Sequence replacements in a nanobody against a TetR-type protein

The target is a bacterial HTH tetR-type domain-containing protein: MAVTGKQEKTKYKLAESVKECMKTAPVDKITVKNIVESCGVTRQTFYRNFLDKYDLINWYFDKLVLQSFEQIGMGHTVGESLTRKFEFILNEKVFFTEAFRSDDRNSLKEHDFELILQFYTDLIAKKTSQPLGQELQFLLEMYCQGSVYMTVKWVLGGMKDTPREMSDKLVEAMPPKLAEVFGKLKLL

The starting nanobody, numbered sequentially rather than by an antibody scheme: QVQLVETGGGLVQPGGSLRLSCTASGFTFRIRQMNWVRQAPGKGLEWLSGISSLVDVIYYADSVKGRFTISRDNAKNTLYLQMNSLQPDDTAVYFCARLDPRVSFGSFDYWGQGTQVTVSS

Modelled complex:
């Protein structure tokens, strides 16, 4: 808490700074210099915490997304967790719009996919006490790619569906065998 | 650029203990499953243990279960392997490896250079 809390506080200061920068400039034009000057730290402090501005953006994304999935399997379903994810995205509209709009080299989109794929892979393995089989791996990878694509499309399209509507559509889109596994694990 | 750097190897007597560390850079460590793999002289690769930080999942090979403990510190981007009750058969180069979640067979897409562990009287 004490030492780790201090390091986390610096990371959140940097995240608030990049969010401020995003209000007036696209991510492509935001520099590490802009970020550190906005919150009064050094470039050395930045690079002690993050590789580059995209690492910072990805870190903040992870914090928001993992919060939405905190309660999965403890009374929350995949659908409830997705609804919370989309609610967080809607509450951070500027951040997500700018992060996905200016995602040079697709770094946030690819990061989102890697995060969600690893998360579901680990969750299934934990709940079944067995690693993912080849068939489920294929289905999960396809589902995660499609889910990320539709999430980005929803964000850049102005978030017209409600969080619940987005969640319901993604749950409905699950391949039958993947849905059967989640159902058996009481995650649907 | 992805780097994995192992430290903590050395010479130890049978029954002894060592703690290996693997410092990661160039990627988002906190979301990736990390693994320890070893290669004994003249032998193939043997997977030992894996750990995820997203959902508290830890795996051990039967050969090391109960003797080795894997852990990680996401704030330091560091993976650990505590090795107890070491035996001559544990002599090997020990590698830190990152799981590629996109491959069904648990392929590792990045490896460290390894650290030598020698268990000898």
């Amino acid at each position: 808490m004490a030492v780790t809390g201090k390091q986390e506080k610096t990371k959140y200061k940097l995240a608030e700074s990049v969010k401020e920068c995003m209000k007036t400039a696209p991510v492509d034009k935001i520099t590490v210099k802009n970020i550190v000057e906005s919150c009064g730290v050094t470039r050395q402090t930045f690079y002690r915490n993050f590789l580059d501005k995209y690492d910072l953006i990805n870190w903040y994304f992870d914090k928001l997304v993992l919060q939405s999935f905190e309660q999965i399997g403890m009374g929350h379903t995949v659908g409830e967790s997705l609804t919370r994810k989309f609610e967080f995205i809607l509450n951070e509209k500027v951040f997500f719009t700018e992060a996905f709009r200016s995602d040079d080299r697709n770094s946030l989109k690819e990061h989102d996919f890697e995060l969600i794929l690893q998360f579901y892979t680990d969750l299934i393995a934990k709940k079944t006490s067995q690693p993912l089989g080849q068939e489920l791996q294929f289905l999960l990878e396809m589902y995660c790619q499609g889910s990320v694509y539709m999430t980005v499309k929803w964000v850049l399209g102005g978030m017209k569906d409600t969080p619940r509507e987005m969640s319901d559509k993604l749950v409905e889109a699950m391949p039958p065998k993947l849905a059967e596994v989640f159902g058996k694990l009481k995650l649907l | 650029q992805v780097q994995l750097v192992e430290t903590g190897g050395g010479l130890v007597q049978p029954g002894g203990s060592l703690r290996l560390s693997c410092t990661a850079s160039g990627f988002t460590f906190r979301i990736r499953q990390m693994n320890w793999v070893r290669q004994a002289p003249g032998k193939g690769l043997e997977w030992l243990s894996g750990i995820s930080s997203l959902v508290d999942v830890i795996y051990y090979a039967d050969s090391v279960k109960g003797r080795f403990t894997i852990s990680r510190d996401n704030a330091k981007n560091t993976l650990y392997l505590q090795m107890n009750s070491l035996q001559p058969d544990d002599t090997a180069v020990y590698f830190c490896a990152r799981l590629d979640p996109r491959v069904s067979f648990g392929s590792f897409d990045y490896w460290g250079q390894g650290t030598q562990v020698t268990v000898s009287s």

Every structure and outcome here is a computed prediction, not a laboratory measurement.

Round 1. With R30Y and V55Y applied, predicted binding is about maintained, and the starting design remains the parent. In CDR1, Tyr30 still lies against target Trp59 and Asp62, trading arginine's salt bridge to Asp62 for a hydrogen bond. In CDR2, Tyr55 covers the same target residues as valine: Phe119, Asp122, Leu123 and Lys126. Some packing elsewhere is lost, but both sites appear to accept a ring.

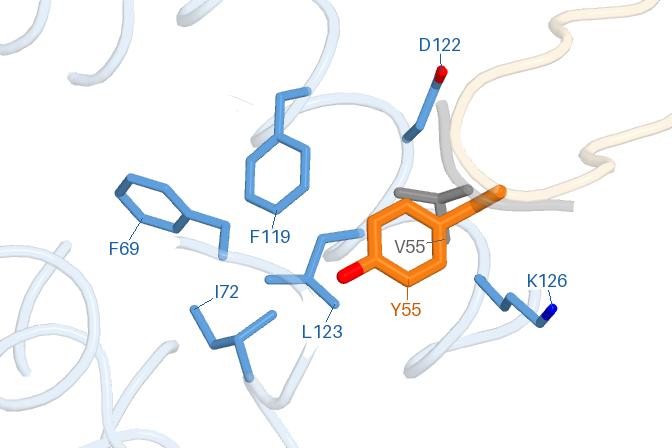
V55Y near target Phe119, Asp122, Leu123 and Lys126, with the old side chain gray, the new one orange and target residues blue. Dashes in these pictures mark polar contacts in a single prediction; the discussion ignores those that don't recur across predictions.

Round 2. For R30V with L54W, the model predicts impaired binding, so the parent stays. The variant cannot be placed reliably on the target. In the parent, Leu54 nestles among target Leu66, Leu115, Gln118 and Phe119. Tryptophan may be too large for this mostly hydrophobic patch, while valine cannot reproduce the salt bridge to target Asp62. Either could be responsible.

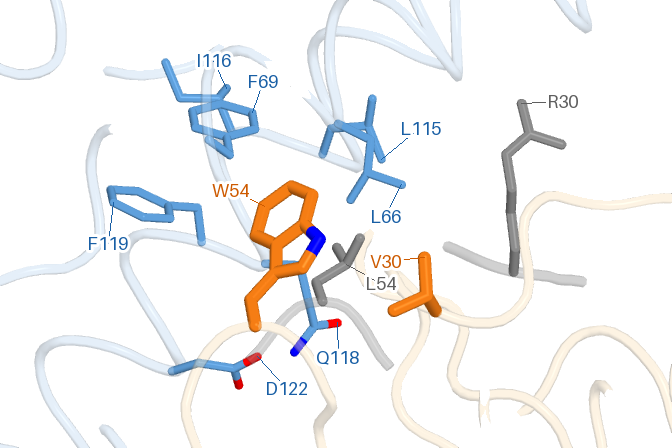
L54W and R30V, with target Leu66, Leu115, Gln118 and Phe119.

Round 3. In terms of predicted binding, T28S with P101I is a large improvement, and the variant becomes the parent. In CDR3, Ile101 keeps proline's contact with target Leu117 and the backbone hydrogen bond to Gln137, and also reaches Gln118. Binder Gln33 and Val55 gain backbone hydrogen bonds to target Gln118 and Lys126, respectively. Ser28 only grazes target His111, where threonine packed, so isoleucine seems the likelier contributor, although neither replacement is tested alone.

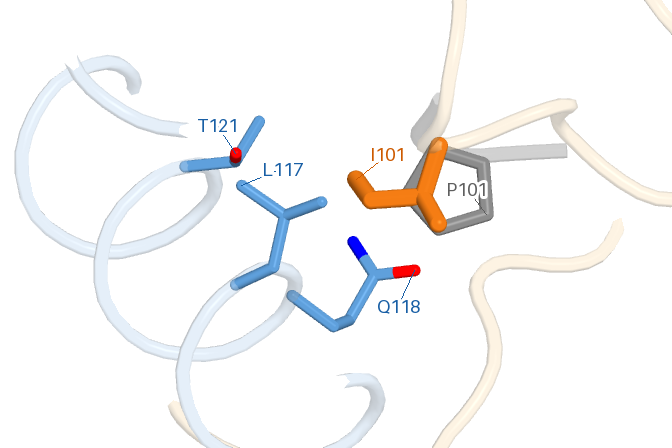
P101I beside target Leu117, Gln118 and Thr121.

Round 4. Modelled binding by the S28F and I31F variant trails the parent's by a wide margin, and both replacements are dropped. No dependable bound structure emerges. The parent's Ile31 fits against target His111, Glu114 and Leu115, with Ser28 also near His111, so the added rings might crowd this stretch of helix.

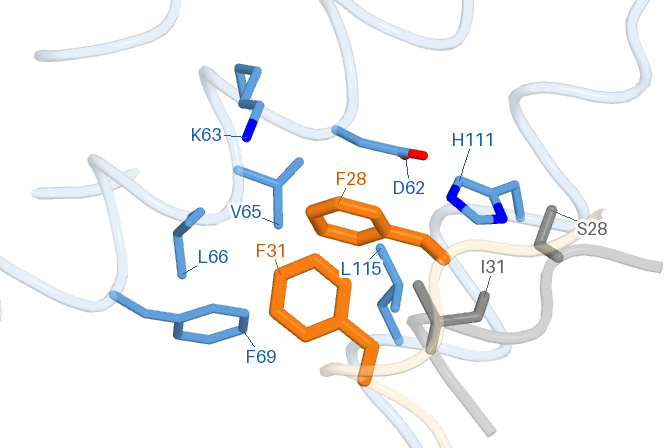
I31F and S28F, with target Asp62, Leu66, His111 and Leu115.

Round 5. S52N with I101L renders the binder far less potent in the prediction, and the parent is kept. Asn52 preserves serine's hydrogen bond to target Asp122 and adds packing there. Leu101 touches target Glu114, Leu117 and Gln118 but loses the backbone hydrogen bond to Gln137, while binder Leu54 loses most of its packing. Moving the branch point of side chain 101 may shift how the loops sit, though Asn52 could also contribute.

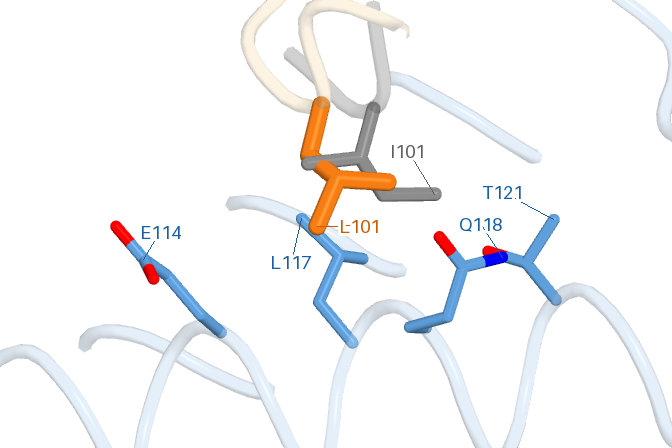
I101L among target Glu114, Leu117, Gln118 and Thr121.

Round 6. With I31N and L54F applied, binding is expected to fall sharply, so neither is kept. Asn31 hydrogen-bonds to target Asp62 but gives up isoleucine's packing on His111, Glu114 and Leu115. Phe54 retains leucine's partners, yet the backbone hydrogen bonds to target Gln118 and Gln137 disappear elsewhere. A new polar bond probably cannot repay the lost hydrophobic contact, and the larger ring may displace neighbouring loops.

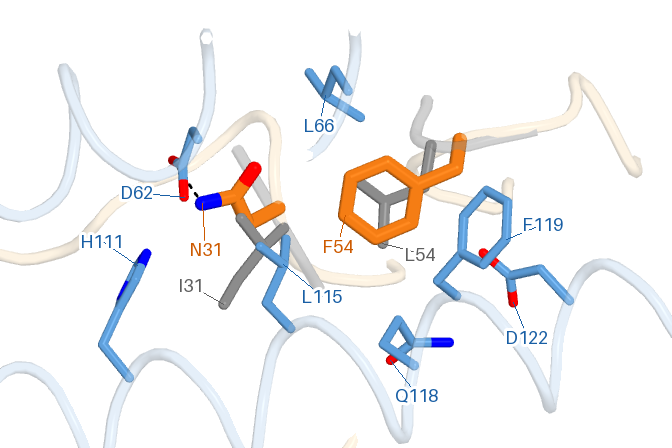
L54F and I31N, with target Asp62, Leu66, His111, Leu115 and Phe119.

Round 7. The model's verdict on V55N with R102K is impaired binding, leaving the parent in place. Lys102 reproduces arginine's salt bridges to target Glu110 and Glu114 and its contact with Phe113. Asn55 gains a hydrogen bond to the backbone of target Phe119 but no longer packs against Phe119, Leu123 or Lys126. Since tyrosine preserves that packing in round 1, lost nonpolar surface is a plausible cause.

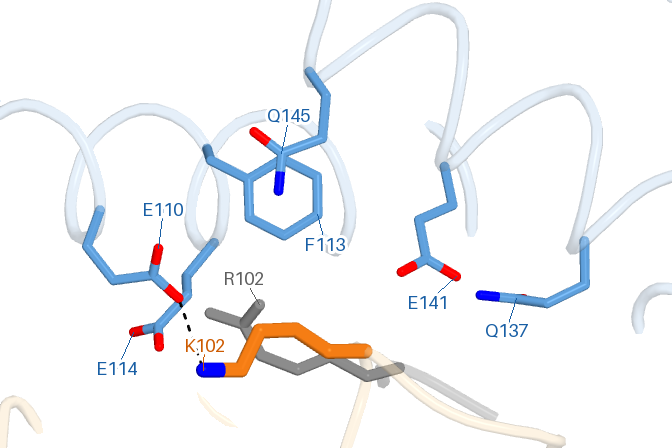
R102K near target Glu110, Phe113, Glu114 and Glu141.

Round 8. For computed binding, S28I with S104P is a step backward, and the parent stands. Ile28 rests against target Asn58 and His111, where serine made little contact, and Pro104 adds target Gln137 to the existing contact with Gln134. These gains do not explain the result. Proline might restrict the CDR3 backbone unfavorably.

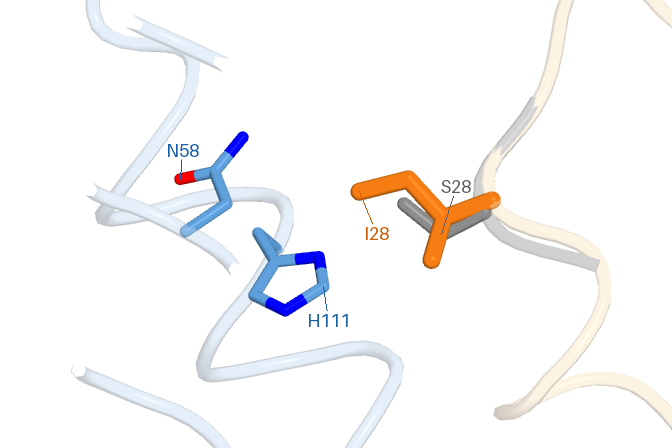
S28I beside target Asn58 and His111.

Round 9. Predicted binding by the S28T and R30Y variant surpasses the parent's, and both replacements carry forward. Thr28 restores packing against target His111. Tyr30 exchanges arginine's salt bridges to target Asp55 and Asp62, and its Trp59 contact, for packing and a hydrogen bond at Asp62. A closer CDR1 fit may outweigh the lost charge pairing, but the credit cannot be divided, and R30Y brings no net gain alongside V55Y in round 1.

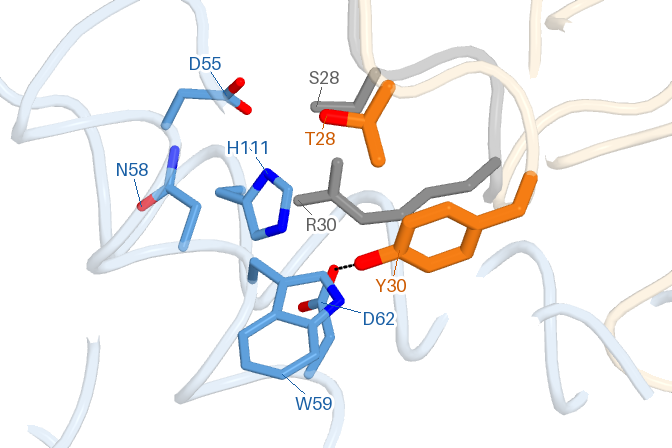
R30Y and S28T, with target Asp55, Trp59, Asp62 and His111.

Round 10. I101V makes the binder less potent in the model, so isoleucine stays. Valine keeps the contact with target Leu117 and the backbone hydrogen bond to Gln137 but, being a carbon shorter, no longer reaches Glu114 or Gln118. This isolated replacement suggests that reach matters here, while the leucine variant hints that shape matters too.

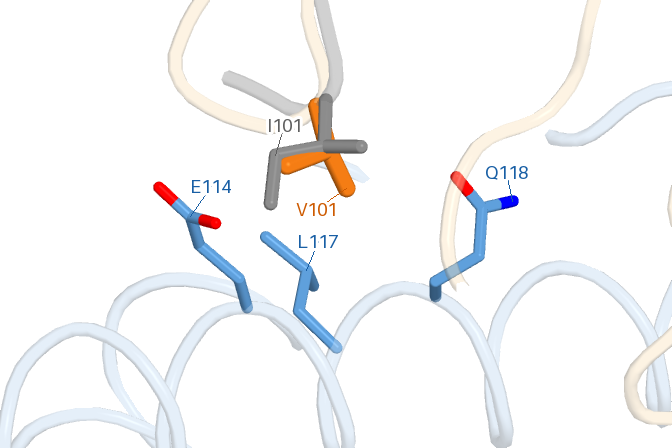
I101V beside target Glu114, Leu117 and Gln118.

Round 11. With L54Q and V57R applied, predicted binding is greatly reduced, and the pair is discarded. The model settles on no trustworthy arrangement, so only the parent offers clues. Gln54 would put a polar amide among target Leu66, Leu115 and Phe119. Arg57 would replace a valine lying against target Asp122 and Lys126, bringing positive charge near that lysine.

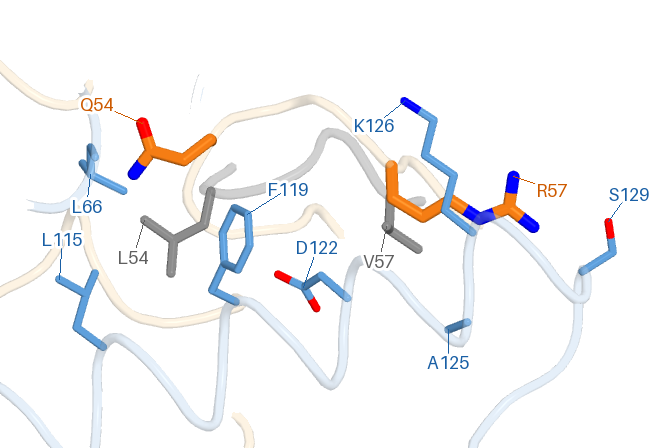
L54Q and V57R, with target Leu66, Leu115, Phe119, Asp122 and Lys126.

Round 12. For R32K with R102Q, the prediction is weaker binding, and the parent is retained. Binder Arg32 forms a salt bridge with target Glu114, whereas Lys32 merely brushes Gln118. Gln102 stays against target Phe113 but loses arginine's salt bridges to Glu110 and Glu141. Both replacements remove charge pairing with this acidic surface, which probably accounts for the decline.

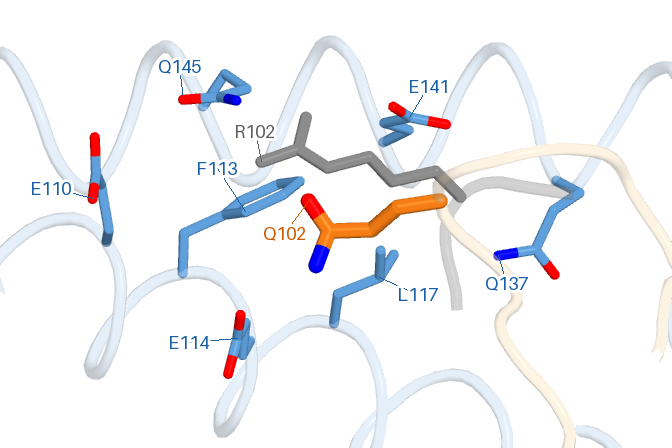
R102Q near target Glu110, Phe113, Glu114 and Glu141.

Round 13. In terms of modelled binding, S104G is an improvement and gives the new parent. Serine's hydrogen bond and packing with target Gln134 go, and glycine only skims Gln134 and Gln137. However, neighbouring binder Val103 gains a backbone hydrogen bond to Gln134. Glycine's flexibility may let the loop settle more favorably, a reading consistent with the setback involving rigid proline in round 8.

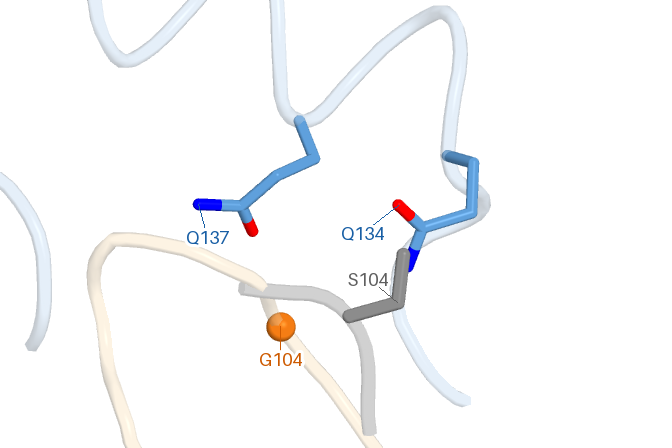
S104G beside target Gln134 and Gln137.

Round 14. Computed binding by the D56M and Y59P variant falls far behind the parent's, and neither is adopted. Met56 packs against target Asp122 and Lys126 but lacks Asp56's backbone hydrogen bond to Lys126. Pro59 loses tyrosine's contact with target Pro131. Binder Leu54 and Val55 also shed hydrophobic contacts, suggesting a wider disturbance of CDR2, perhaps because proline distorts the backbone.

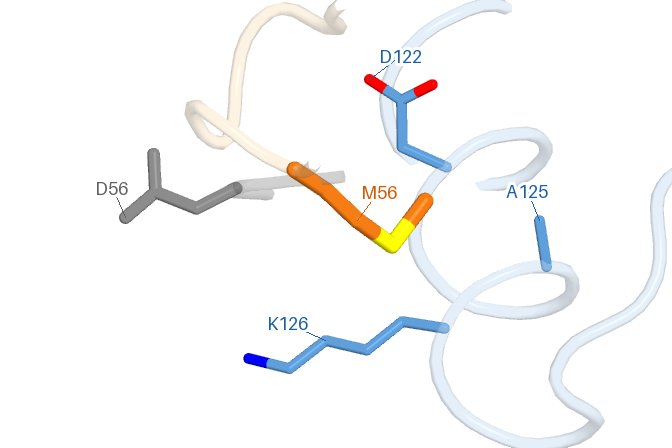
D56M near target Asp122, Ala125 and Lys126.

Round 15. Y30L with V57H is predicted to render the binder much less potent, so the parent stays. Leu30 finds no lasting partner, whereas tyrosine lies against target Trp59 and Asp62 and hydrogen-bonds to the latter. His57 keeps valine's contact with target Lys126 but loses Asp122. Position 30 seems to need a long hydrogen-bond donor, which arginine and tyrosine provide and valine and leucine do not, although His57 may share the blame.

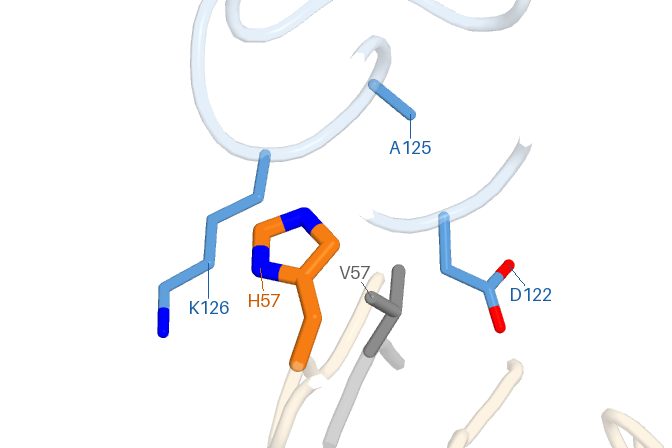
V57H near target Asp122, Ala125 and Lys126.

Round 16. With Q33E and V103R applied, expected binding is about the same, and the parent is kept. Binder positions 33 and 103 retain their backbone hydrogen bonds to target Gln118 and Gln134, respectively. Glu33 brings a like charge near target Asp122, with no evident net cost. Backbone contacts depend little on side-chain identity, which may explain the tolerance.

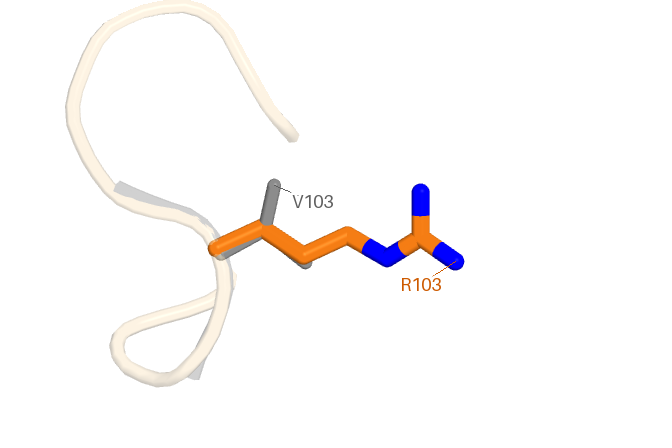
V103R, with no target residue close enough to be drawn.

The best design overall comes from round 13. It differs from the start by R30Y, P101I and S104G, has a confidently modelled interface and is predicted to bind far better.

Its sequence is: QVQLVETGGGLVQPGGSLRLSCTASGFTFYIRQMNWVRQAPGKGLEWLSGISSLVDVIYYADSVKGRFTISRDNAKNTLYLQMNSLQPDDTAVYFCARLDIRVGFGSFDYWGQGTQVTVSS

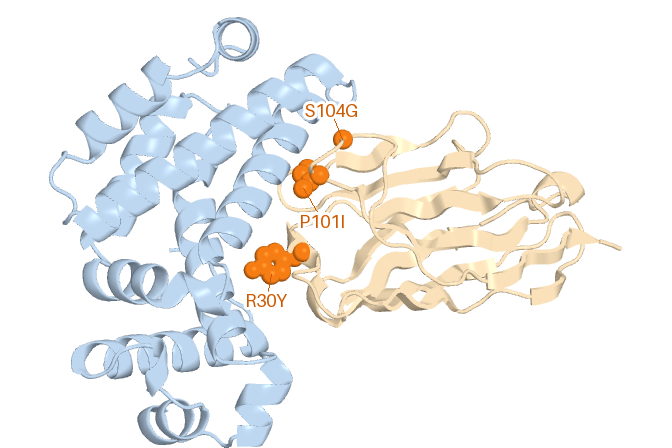
The whole final complex, with the target pale blue, the binder pale orange and the side chains changed by R30Y, P101I and S104G as orange spheres.

The predictions favor a binder that lays moderately sized hydrophobic side chains along the target helix from His111 to Lys126. Binder Ile31, Leu54, Val55, Val57 and Ile101 supply this packing. Isoleucine outperforms valine directly at 101, and position 55 appears to accept tyrosine too. Most other preferences rest on paired replacements and are less certain.

Around that core, the favored binder has Thr28 against target His111, a long donor such as Tyr30 for target Asp62, and Tyr59 against target Pro131. Arg32 and Arg102 offer positive charge to the target's glutamates, while Gly104 seems to help the CDR3 backbone meet target Gln134.

The predictions disfavor variants with bulky rings or polar amides at binder positions 31 and 54, asparagine at 55, aliphatic residues at 30, a neutral residue at 102, or proline at 59 or 104. They tend to reward added contacts only when the existing hydrophobic packing and backbone hydrogen bonds largely survive.